Shaping a nanobody interface against a GNAT family N-acetyltransferase

The target was a GNAT family N-acetyltransferase from Aquimarina.

Target sequence: MLQLYKKTAEVDDGIIRNTNEVNLQYISQFLENSIDNGHVLIALIHHKIVGEIHAYTPSIYTFQHILTDITIVVDPNHLKKGIGRKLFELFLEDVKTDVTHIFRIELYTREHNDRNVKFYKSLSFINEGRQKDKIFISNSNLKPHYIWLGSILIINRTHLDFFHLTKKLRFFCRKL

Starting nanobody, numbered sequentially along the chain: EVQLVESGGGLVQAGGSLRLSCVASGIAISTLLMAWYRQPPGNERDWVATIFRDNTQYADSVKGRFTVSRDNAKNTLYLQMNSLEPEDTATYYCWDILRNIWGQGTLVTVSS

All structures and binding outcomes were computed predictions, not measurements.

The first mutant carried L33->F in CDR1 and I97->F in CDR3, and its predicted affinity roughly matched the starting design's. Binder L33 had only grazed the target, whereas F33 packed against target L31 and I35. F97 reached more hydrophobic surface but lost the backbone hydrogen bond to target M1, and binder F52 left target L31. Gains and losses may have cancelled, and neither change was kept.

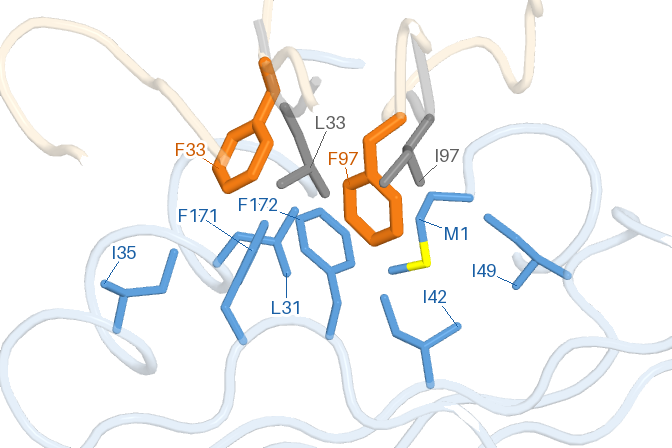
I97->F and L33->F, with old side chains gray, new ones orange, and target residues including M1, L31, I35 and I49 blue. Throughout, dashed lines are the polar contacts of just the one model drawn; the text goes by what most predictions agree on, which may be fewer bonds.

With N55->R and Q57->W in CDR2 and N100->E in CDR3, binding was expected to increase over the starting design. R55 kept the contact with target I35 and added a salt bridge to D36. Positions 57 and 100 had lacked steady contacts. Now W57 lay against target I35, K167 and K168 and hydrogen-bonded to the K167 backbone, while E100 bonded to the backbone of target M1 and Q3. Any of the three could have contributed, and all were carried forward.

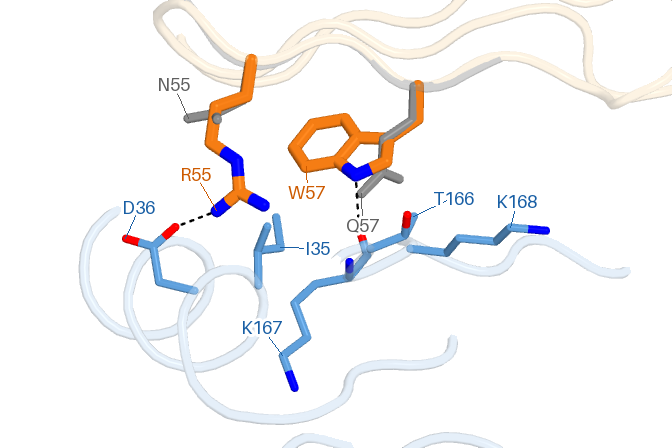
Q57->W and N55->R near target I35, D36 and K167, with the old binder laid onto the new pose.

Introduced into the best design so far, W57->D, I97->L and E100->N produced a predicted loss in binding. D57 retained only target K168, and N100 lost the hydrogen bonds to the target's N-terminus. L97 added packing against target M1 and I42, apparently too little to compensate.

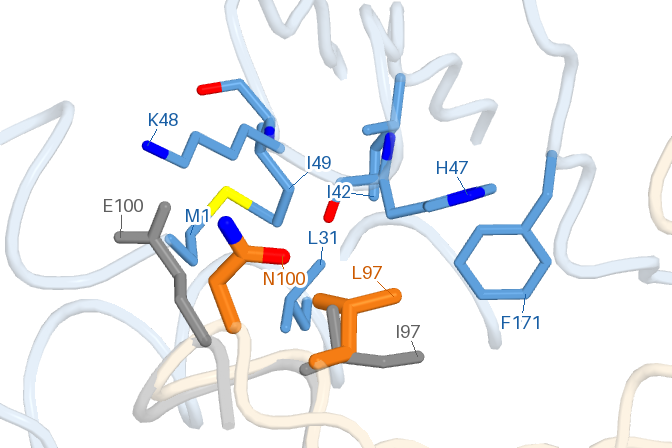
E100->N and I97->L near target M1, I42, I49 and F171.

Making L32->F, R55->T and E100->R was predicted to compromise binding severely. No reliable pose emerged, so the new contacts were unknown. Threonine could not preserve the salt bridge to target D36, and arginine could not accept hydrogen bonds as glutamate does, but neither explanation was tested alone.

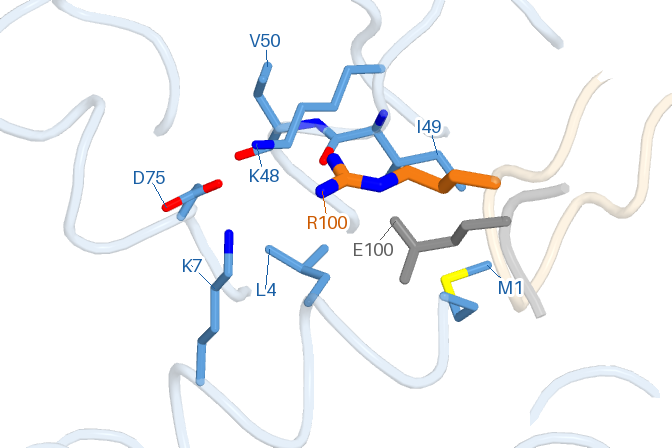
E100->R laid onto the earlier design's pose, near target M1, L4, K7 and K48.

The next mutant carried R55->K and E100->I, and its computed affinity fell far below the best design so far. Again the binder could not be placed with confidence. Lysine preserved the positive charge, so the likelier cause was isoleucine, whose side chain cannot hydrogen-bond to target M1 and Q3.

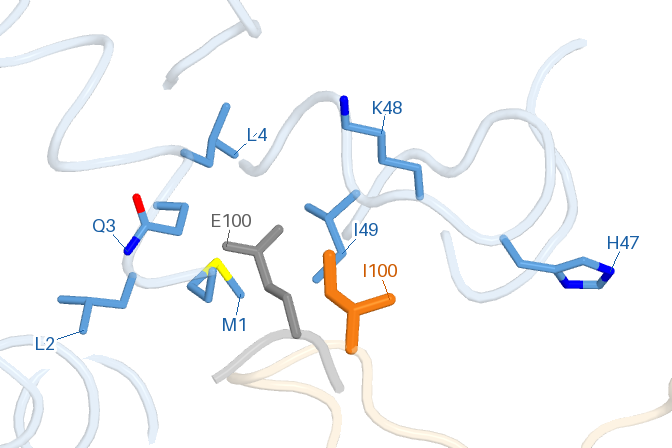
E100->I near target M1, L2, Q3 and I49.

With F52->Y and R55->K, binding was expected to stay about level. K55 kept the salt bridge to target D36, which strengthened the suspicion against I100 in the previous mutant. Binder F52 had covered target L31, E32 and I35, while Y52 only brushed E32 in a shifted pose. The contacts did not explain why this cost so little. Neither change was kept.

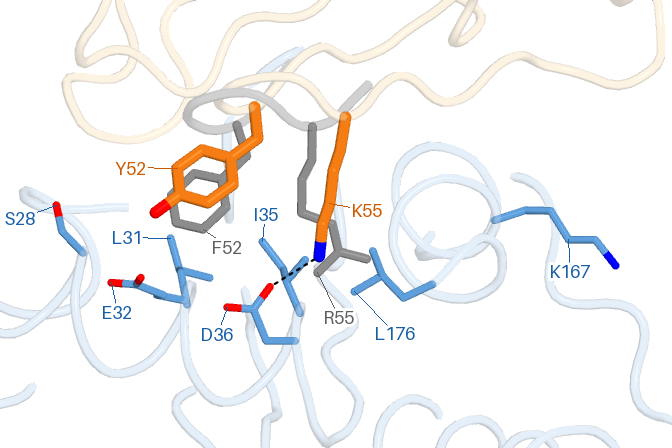
F52->Y and R55->K near target L31, E32, I35 and D36.

Introduced alone, I97->M produced a predicted gain in binding. Methionine retained the backbone hydrogen bond to target M1 and the contact with F171, and also reached I49. Its long, flexible side chain probably fitted this hydrophobic patch better than branched isoleucine. Elsewhere, binder T31 gained a hydrogen bond to target S28 and binder L33 settled against target L31, although two other hydrogen bonds were lost. M97 was carried forward.

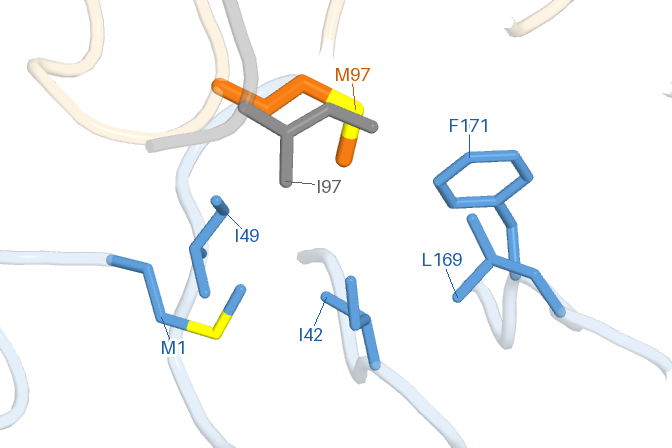
I97->M near target M1, I42, I49 and F171.

Making T31->E and F52->Y was predicted to weaken binding relative to the best design so far. E31 lost the backbone hydrogen bond to target S28 and found no steady partner. Y52 kept target E32 and I35 but gave up S28 and L31, so either change could have loosened the hold on this helix.

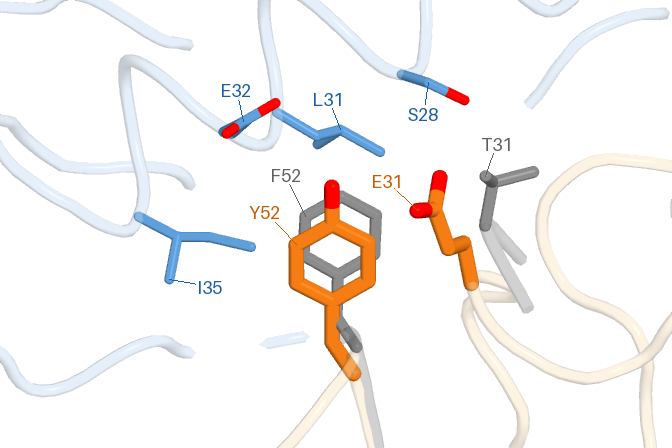
F52->Y and T31->E near target S28, L31, E32 and I35.

A mutant combining T31->Y, L33->G and F52->M had sharply decreased predicted affinity. Neither Y31 nor G33 made steady contact, and M52 retained only target L31 of the residues phenylalanine had covered. Binder W95 and M97 also lost packing, suggesting that the disruption spread into CDR3.

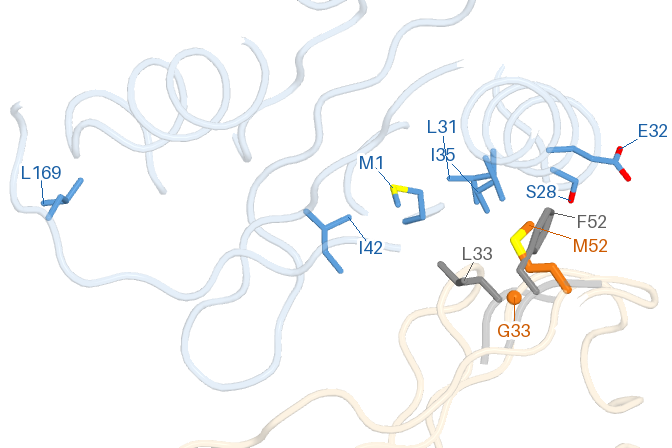
F52->M and L33->G near target S28, L31, E32 and I35.

With L33->R and M97->I, binding was expected to decrease greatly. R33 lost the contact with target L31, a hydrophobic partner poorly suited to a charged side chain. I97 kept its backbone hydrogen bond but left target I49 and F171, undoing an earlier favorable change.

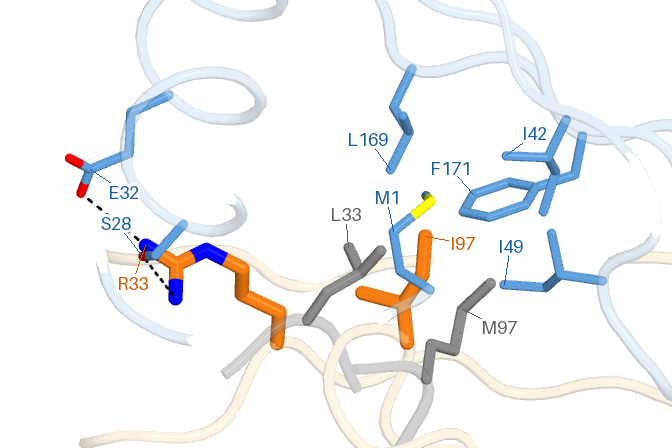
M97->I and L33->R near target M1, E32, I49 and F171.

Introduced together, L32->S and L98->I produced a gain in modelled binding. L98 had packed against target M1 and L24. I98 instead lay along target L24, I27, S28 and L31, while keeping the backbone hydrogen bonds to M1 and L2. Position 32 went from no steady contact to a light touch on target L24. Binder R53 gained a hydrogen bond to target S28, and binder E100 gained bonds to target L2 and Q3. Isoleucine's fit against the helix was a plausible cause, though it was not isolated. Both changes were carried forward.

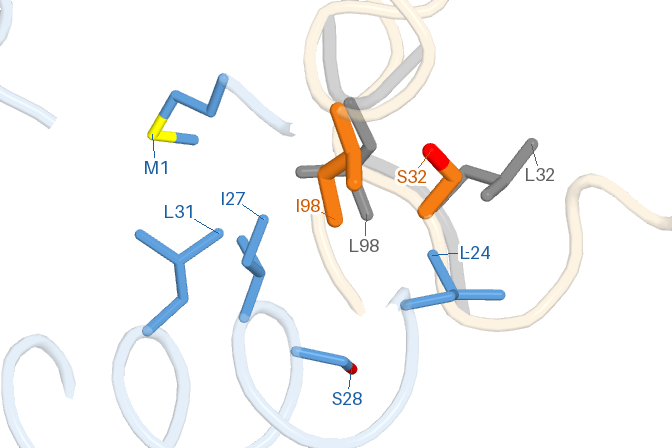
L98->I and L32->S near target L24, I27, S28 and L31.

Making R55->H was predicted to leave binding essentially untouched. Histidine still rested on target I35 and replaced the salt bridge to D36 with a hydrogen bond, suggesting that a polar partner could suffice there. The best design so far kept R55.

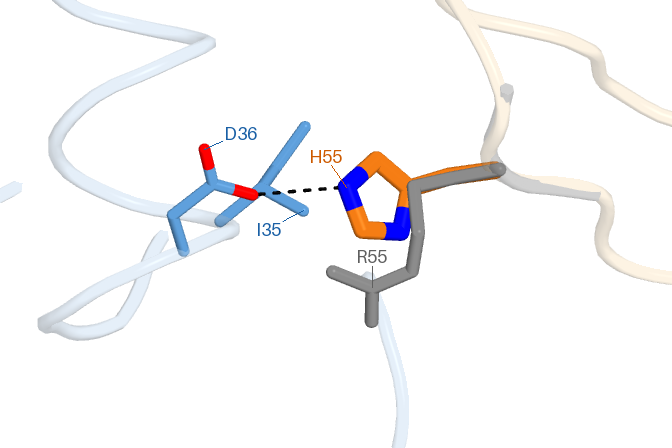
R55->H beside target I35 and D36.

The single mutant L33->A had lower predicted affinity than the best design so far. Alanine no longer reached target L31, and binder R53 lost its hydrogen bond to target S28. Despite some new contacts elsewhere, leucine's bulk appeared to help seat the binder against the helix.

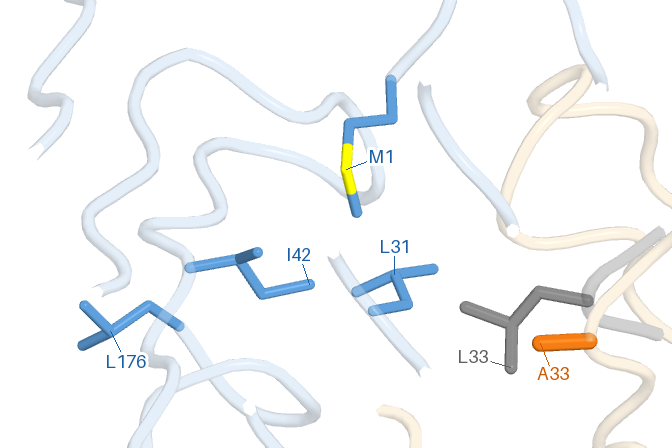
L33->A near target M1, L31 and I42.

With S32->N, F52->Y and R99->L, binding was expected to decrease. L99 packed against target L24 as arginine had, while N32 lost serine's slight contact there. Target S28 lost its packing with binder position 52 and its hydrogen bonds to binder T31 and R53. Tyrosine again covered less of the helix than phenylalanine, although its share of the loss was uncertain.

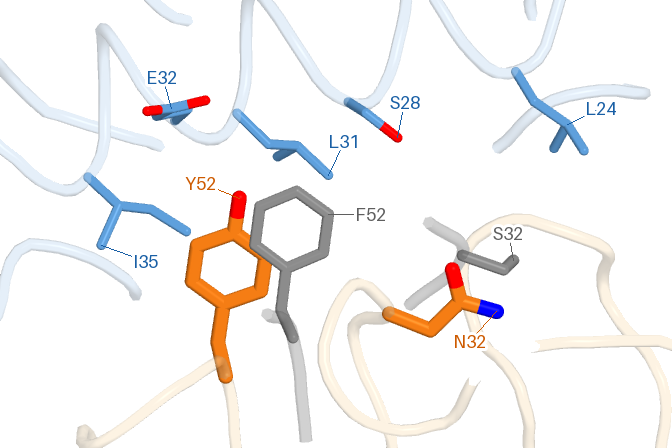
F52->Y and S32->N near target L24, S28, L31 and E32.

Introduced alone, L33->Q produced a predicted loss in binding. Glutamine only skimmed target L31, I35 and L176, and binder F52 and R53 both lost contact with target S28. Since glutamine is close to leucine in size, position 33 seemed to need hydrophobic character as well as bulk.

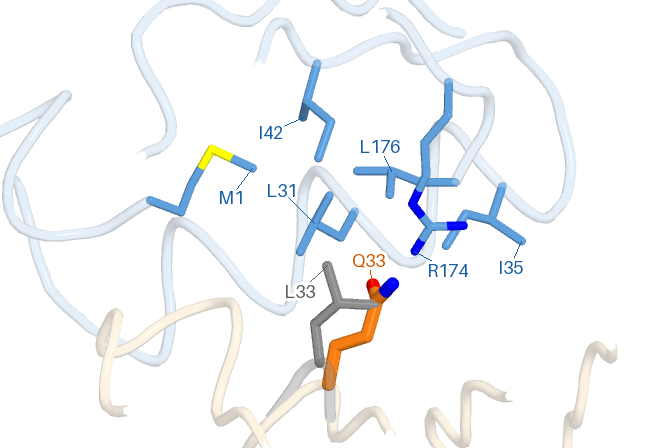
L33->Q near target L31, I35 and L176.

Making S32->Y, R55->K and E100->P was predicted to compromise binding heavily. Y32 packed against target L24, and K55 preserved arginine's contacts. P100, however, lost the hydrogen bonds to target M1, L2 and Q3, which its nonpolar ring could not replace. That was a likely cause, though contacts with target S28 also disappeared.

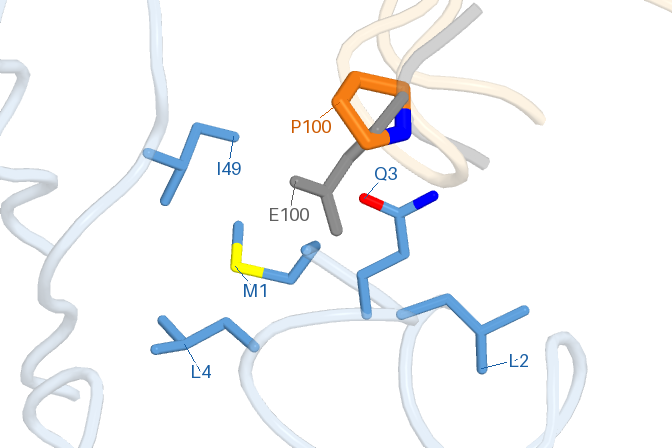
E100->P near target M1, L2 and Q3.

A mutant carrying F52->I and R99->K had far lower computed affinity than the best design so far. K99 maintained the contact with target L24. I52 made only glancing contact with target S28 and E32 and lost L31 and I35, suggesting that a smaller, branched side chain could not replace the flat ring.

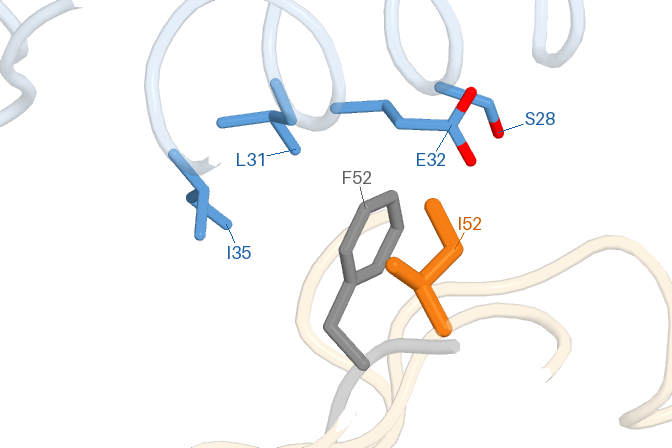
F52->I near target S28, L31, E32 and I35.

The best design overall combined L32->S, N55->R, Q57->W, I97->M, L98->I and N100->E. Its predicted binding was far better than the starting design's, and its interface was modelled with confidence.

Final sequence: EVQLVESGGGLVQAGGSLRLSCVASGIAISTSLMAWYRQPPGNERDWVATIFRDRTWYADSVKGRFTVSRDNAKNTLYLQMNSLEPEDTATYYCWDMIREIWGQGTLVTVSS

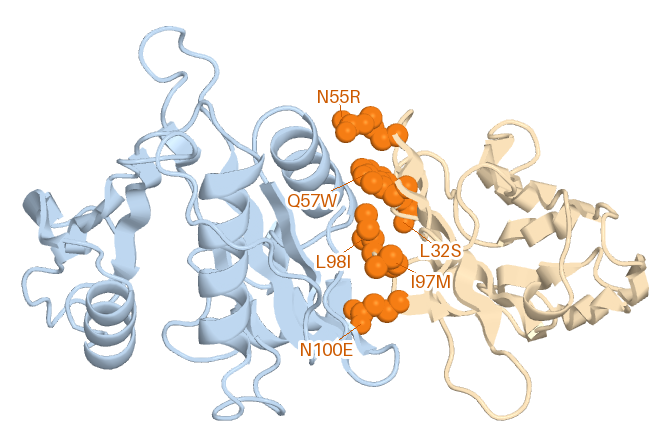
The final complex, with the target pale blue, the binder pale orange and the side chains that differ from the start as orange spheres.

The predictions favored a binder that covered the target helix from L24 to D36. Its hydrophobic face suited phenylalanine at binder position 52, a bulky nonpolar residue such as leucine at 33, isoleucine at 98 and tryptophan at 57, though the last two were never tested alone. Along its acidic edge, binder R53 paired with target E32, and a positive or hydrogen-bonding residue at 55 paired with target D36.

At the target's N-terminus, the predictions favored backbone hydrogen bonds from binder positions 97 and 98, with glutamate at 100 bonding to the backbone of target M1 to Q3. Methionine at 97 joined binder W95 against target I49, while framework R45 and W102 lay against target H47. They disfavored small or polar residues at 33 and, on the evidence of combined changes, nonaromatic residues at 52 and replacement of binder T31 or E100.